The target is hemolysin from Enterobacterales, possibly a single domain of it.

Target sequence: MKNNNFRLSAAGKLAASLAIILASYGAGYAGEIVAANGANGPGVSTAANGAQVVNIVTPNDHGLSHNQYQDFNVNQPGAVLNNSRDAGLSQLAGQLGANPNLNGQAASVILNEVISRNPSLLHGQQEIFGMAADYVLANPNGISCDGCGFINTSRSSLVVGNPLVENGMLQGYSTLGNRNVLSLEGKLNAGGVLDLIAPKIDSRGEVSIAPAFDKKTGKCCRILMPSAAITAYRAMRECSAASSR

Starting minibinder sequence: GEKIVVVYNPILIDKDGNEVLVDEVDIIFHEPEDPGEPYVDVNLYLYDKDGNELDVDDFDRAELEKFIEKYM

All structures and binding outcomes described here are computational predictions, not measurements.

The first step is V5→L/I68→F. Binder V5, in strand 1, rests against target S174, and I68, in the helix, against target F6 and L8. Predicted binding deteriorates sharply versus the starting design, which remains the baseline. The variant has no reliable bound pose. Either larger side chain may crowd a snug site, although their effects cannot be separated.

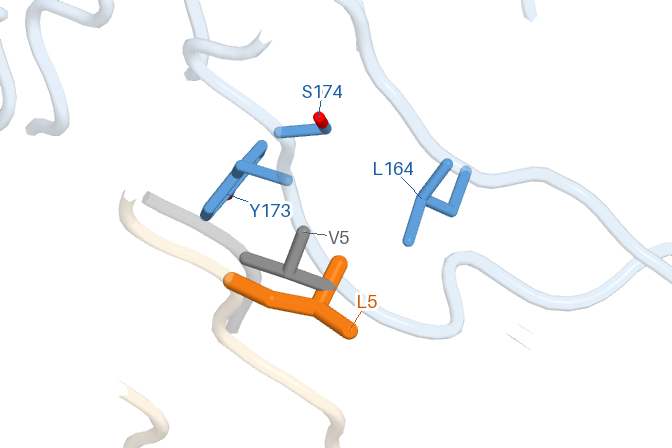
Binder V5→L, with the old side chain in gray, the new in orange, and target L164, Y173 and S174 in blue. Only one of the repeated predictions is pictured each time, with dashes for its possible hydrogen bonds; a bond that most other predictions lack is treated as absent in the text.

Step 2 is Y8→F/D57→Y. Binder Y8, in strand 1, pairs its backbone with target Q171 and lies along Q171–Y173, while binder loop residue D57 grazes target N3. The variant's predicted affinity comes out ahead, and it becomes the baseline. F8 keeps the tyrosine's contacts and adds target L170, and Y57 meets target M1, although binder V40, V56 and R61 lose contacts. Removing the hydroxyl may suit the nonpolar L170, but either mutation could be responsible.

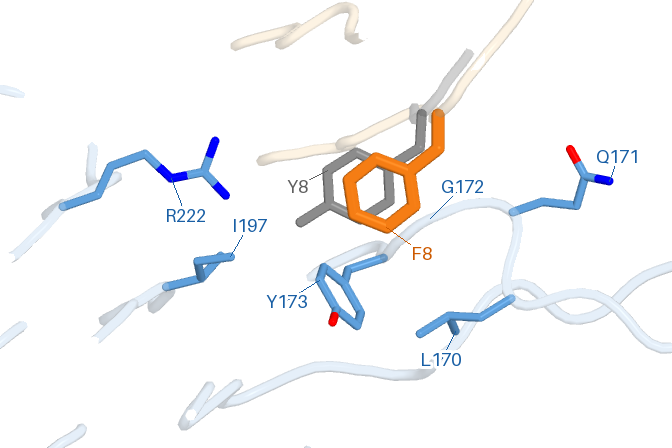
Binder Y8→F with target L170–Y173, I197 and R222.

Step 3 is E24→D/V40→L/R61→M. Binder E24, in strand 4, forms salt bridges with target K216 and R222; V40 in strand 5 and R61 in the helix have no persistent partners in this baseline. The computed verdict is that the set destabilizes binding, and it is dropped. D24 keeps both bridges, L40 and M61 gain nothing lasting, and the binder shifts position, perhaps partly to accommodate the shorter acid.

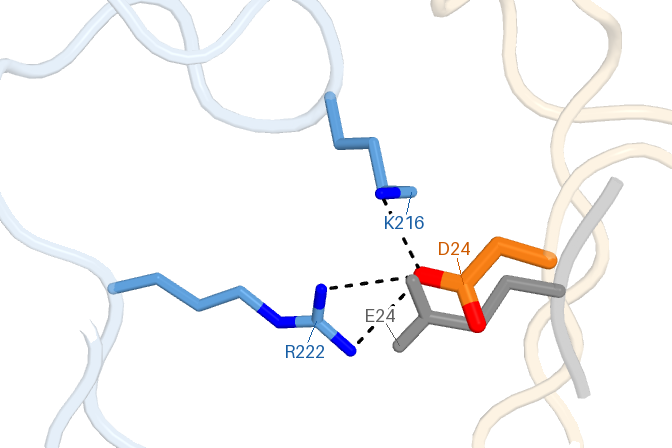
Binder E24→D with target K216 and R222.

Step 4, D23→H/P38→E, changes a strand 4 residue and a loop residue, neither in sustained contact with the target. The binder is expected to bind less tightly, so the baseline stands. H23 finds no partner, and E38 pairs its backbone with target A10. Binder I4 and I28 lose their packing against target P226, which may outweigh that gain.

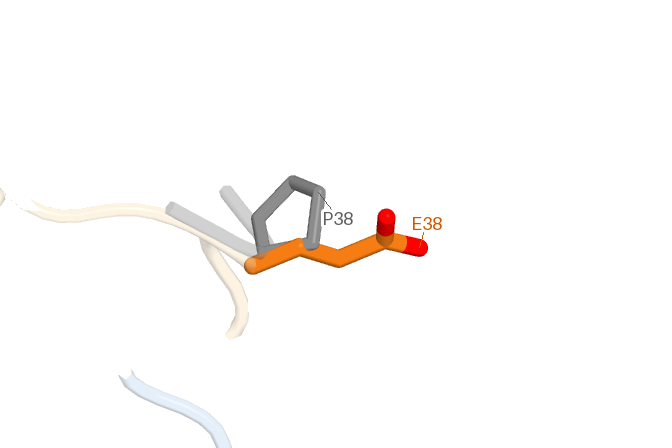
Close-up of binder P38→E.

Step 5 is F8→L/I28→V. Binder F8 covers target L170–Y173, and I28, in strand 4, touches target P226. The pair is predicted to weaken binding greatly and is discarded. L8 retains the backbone bond to target Q171 but no longer reaches L170 or Y173, and V28 loses target P226. Both smaller side chains probably leave nonpolar surface uncovered.

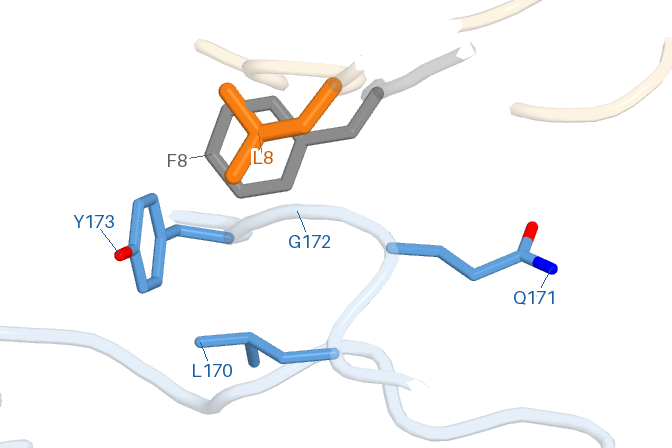
Binder F8→L with target L170, Q171, G172 and Y173.

Step 6 is V40→F/Y45→S/G51→Y. In binder strand 5, V40 has no regular partner and Y45 leans on target N4; binder loop residue G51 brushes target K215 and K216. As modeled, the combination appears to impair binding severely, and it is not kept. F40 pairs its backbone with target L8 and touches A10, and Y51 hydrogen-bonds to target R155. However, S45 scarcely reaches target N4 and binder I28 loses target P226, losses that may matter more than the additions.

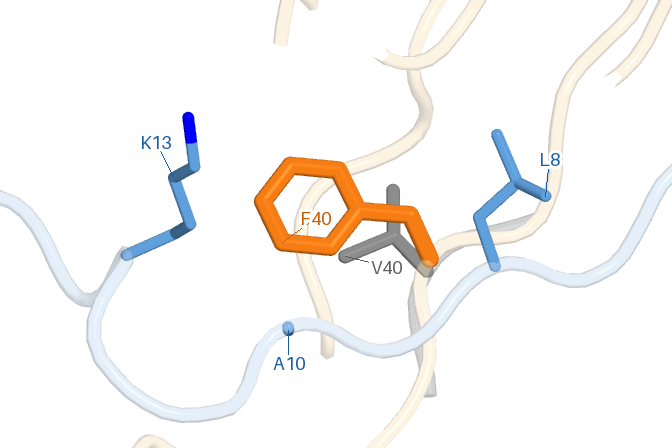
Binder V40→F with target L8, A10 and K13.

Step 7, D41→H/E53→P, replaces acids in strand 5 and a loop, neither consistently touching the target in the baseline. Predicted binding deteriorates sharply, and the baseline is retained. No dependable pose emerges. Binder D41 paired with target R7 in the starting design, so its charge may still matter; proline could also distort the loop.

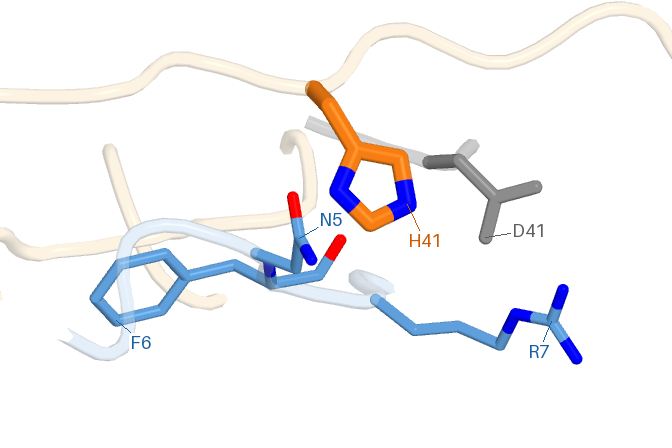
Binder D41→H overlaid on the baseline pose, with target N5, F6 and R7.

Step 8, P38→H/E53→Y/E69→I, alters two loop positions and one in the helix, all without stable target contacts. Predicted affinity comes out far behind the baseline, and the set is dropped. The variant cannot be placed with confidence, and the contacts do not explain the loss.

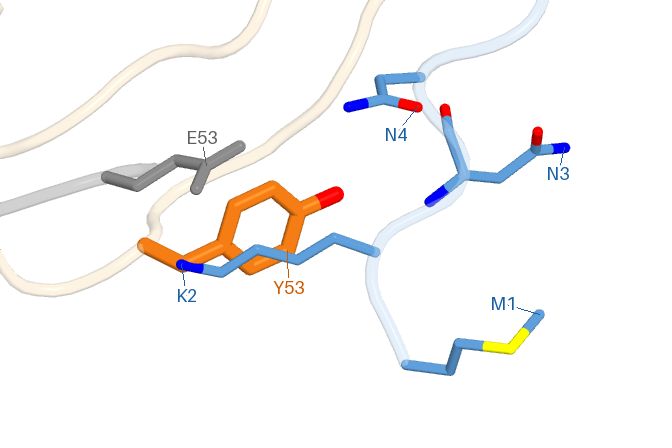
Binder E53→Y overlaid on the baseline pose, with target M1–N4.

Step 9 is E31→A/Y71→F. Binder loop residue E31 has no lasting partner, while Y71, in the helix, sits against target L164. The computed verdict is strongly destabilizing for binding, so neither mutation is kept. The bound arrangement is uncertain, leaving open whether the lost carboxylate, the lost hydroxyl or both are responsible.

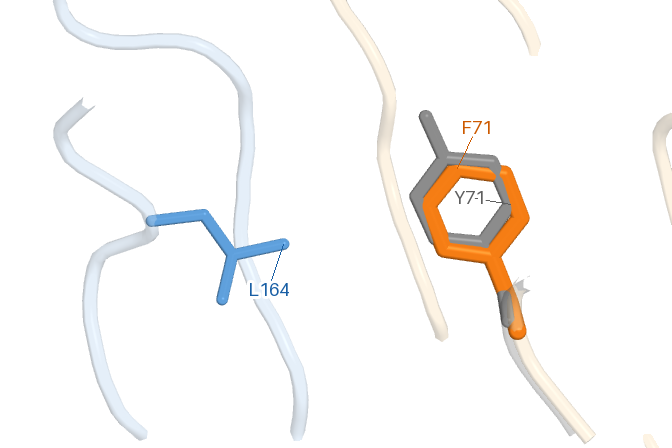
Binder Y71→F with target L164.

Step 10 is Y39→W/N43→T/L54→Y. Binder N43, in strand 5, lightly touches target N4, whereas Y39 in the same strand and L54 in a loop lack persistent contacts. The binder is expected to bind less tightly, and the baseline stays. None of the new side chains settles on the target, although binder E2 gains a hydrogen bond to the backbone of target S227. These contacts offer no clear cause.

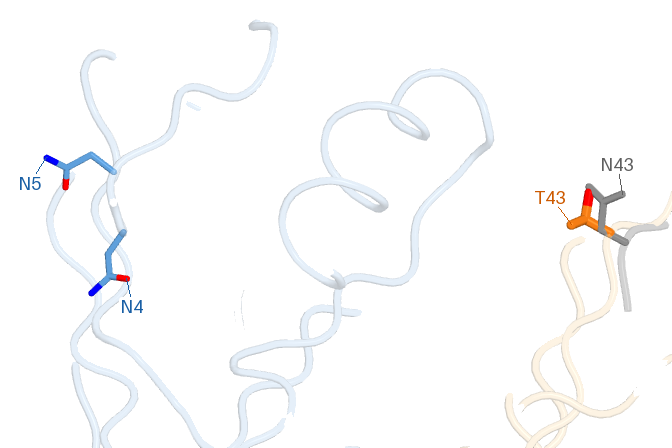
Binder N43→T with target N4 and N5.

Step 11, D41→W/D55→W, replaces strand 5 and loop aspartates that hold no firm target contacts in the baseline. The pair is predicted to weaken binding greatly and is set aside. No credible pose results. Trading acids for bulky rings may be costly near target R7 and K2, the basic residues these positions met in the starting design.

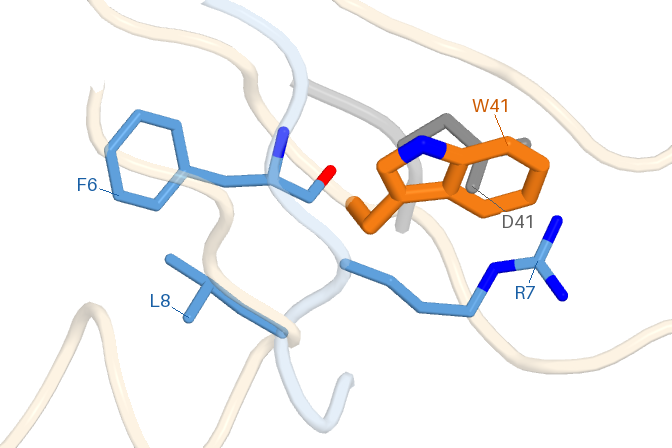
Binder D41→W overlaid on the baseline pose, with target F6, R7 and L8.

Step 12 is K3→N/V5→F/E31→A. In binder strand 1, K3 skims target S174 and T175 and V5 rests on target S174; E31 has no regular partner. As modeled, binding appears essentially unaffected, and the baseline is unchanged. Binder N3 touches target L176 and hydrogen-bonds to R179, F5 spans target S174 and L176, and A31 remains unengaged. Unless gains mask losses here, bulk at position 5 and alanine at 31 are tolerated, which casts suspicion on I68→F in step 1 and Y71→F in step 9.

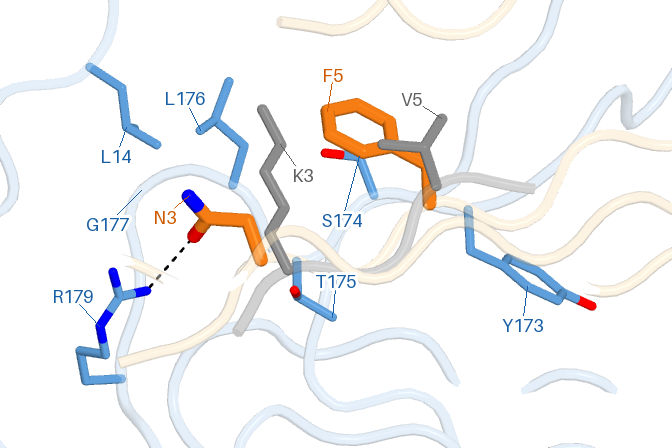
Binder K3→N/V5→F with target L14, Y173–G177 and R179.

Step 13, D55→G/L64→I, changes a loop residue and a helix residue, neither steadily engaged with the target in the baseline. Predicted binding deteriorates sharply, and both mutations are dropped. There is no well-defined complex to inspect. Glycine may loosen the loop, and β-branched isoleucine may disturb the helix where L64 originally met target F6.

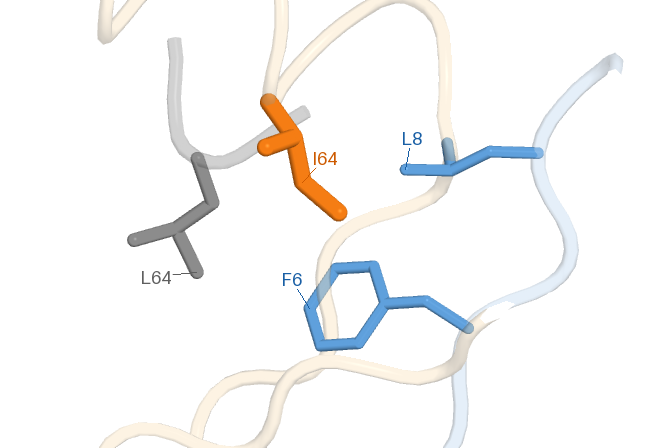
Binder L64→I overlaid on the baseline pose, with target F6 and L8.

Step 14 is K3→Q/P38→E/E69→R. Binder K3 only grazes target S174 and T175, and neither loop residue P38 nor helix residue E69 has a lasting contact. Predicted affinity comes out far ahead, and the variant becomes the baseline. Q3 hydrogen-bonds to target S17 and T175 and to the backbone of L176 and N178, while lying against L176. E38 pairs its backbone with target A10, and R69 rests on target L8. Binder V5 and F29 also reach target L176, and binder E31 forms a salt bridge with target R179, although binder I4 and I28 give up some packing.

Glutamine's neutral amide both donates and accepts hydrogen bonds, and it plausibly suits this loop better than a lysine near the positive target R179. No mutation is tested alone, however, and E38 made the same backbone bond in the unfavorable step 4.

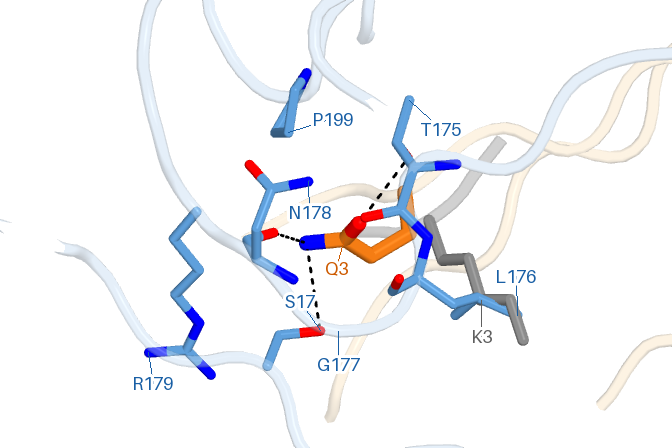
Binder K3→Q with target S17, T175–R179 and P199.

Step 15 is D23→Q/N43→K. Binder D23, in strand 4, has no persistent partner, while N43, in strand 5, now hydrogen-bonds to target N5. The computed verdict is strongly destabilizing for binding, and the baseline holds. The variant lacks a trustworthy pose. Lysine may break the amide hydrogen bond and bring positive charge near target R7, but a contribution from D23→Q cannot be excluded.

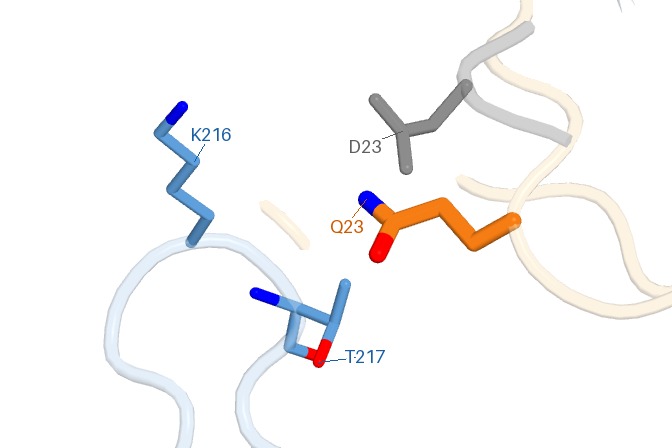
Binder D23→Q overlaid on the baseline pose, with target K216 and T217.

The best design overall comes from step 14. It carries K3→Q/Y8→F/P38→E/D57→Y/E69→R, has a confidently modeled interface, and is predicted to bind far better than the start.

Final sequence: GEQIVVVFNPILIDKDGNEVLVDEVDIIFHEPEDPGEEYVDVNLYLYDKDGNELDVYDFDRAELEKFIRKYM

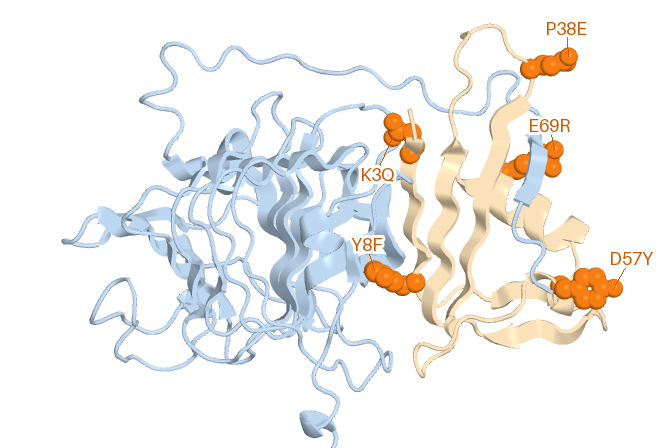
The final complex, with the target in pale blue, the binder in pale orange, and side chains that differ from the start as orange spheres.

The predictions favor a binder that pairs backbones with two stretches of the target. Binder I4, V6 and F8 bond to target T175, Y173 and Q171, while binder E38, V40, V42 and L44 bond to target A10, L8, F6 and N4. Along the first stretch, they favor an aromatic ring at binder position 8, a neutral amide such as glutamine at 3, and nonpolar side chains at 5 and 29 against target L176. Along the second, target F6 and L8 are covered by nonpolar binder residues, including L44, V56, L64, I68 and M72, and by the long side chains of R61, E65 and R69. Around these, binder acids at 24, 31 and 41 meet target R222, R179 and R7, an amide at 43 meets target N5, and tyrosine at 71 meets target L164.

The predictions argue against shrinking binder positions 8, 28 or 45, reshaping the helix residues at 64, 68 or 71, and replacing D41 or N43. Each caution rests on combined mutations and is therefore tentative. Extra contacts alone do not ensure better predicted binding, particularly when existing packing is lost.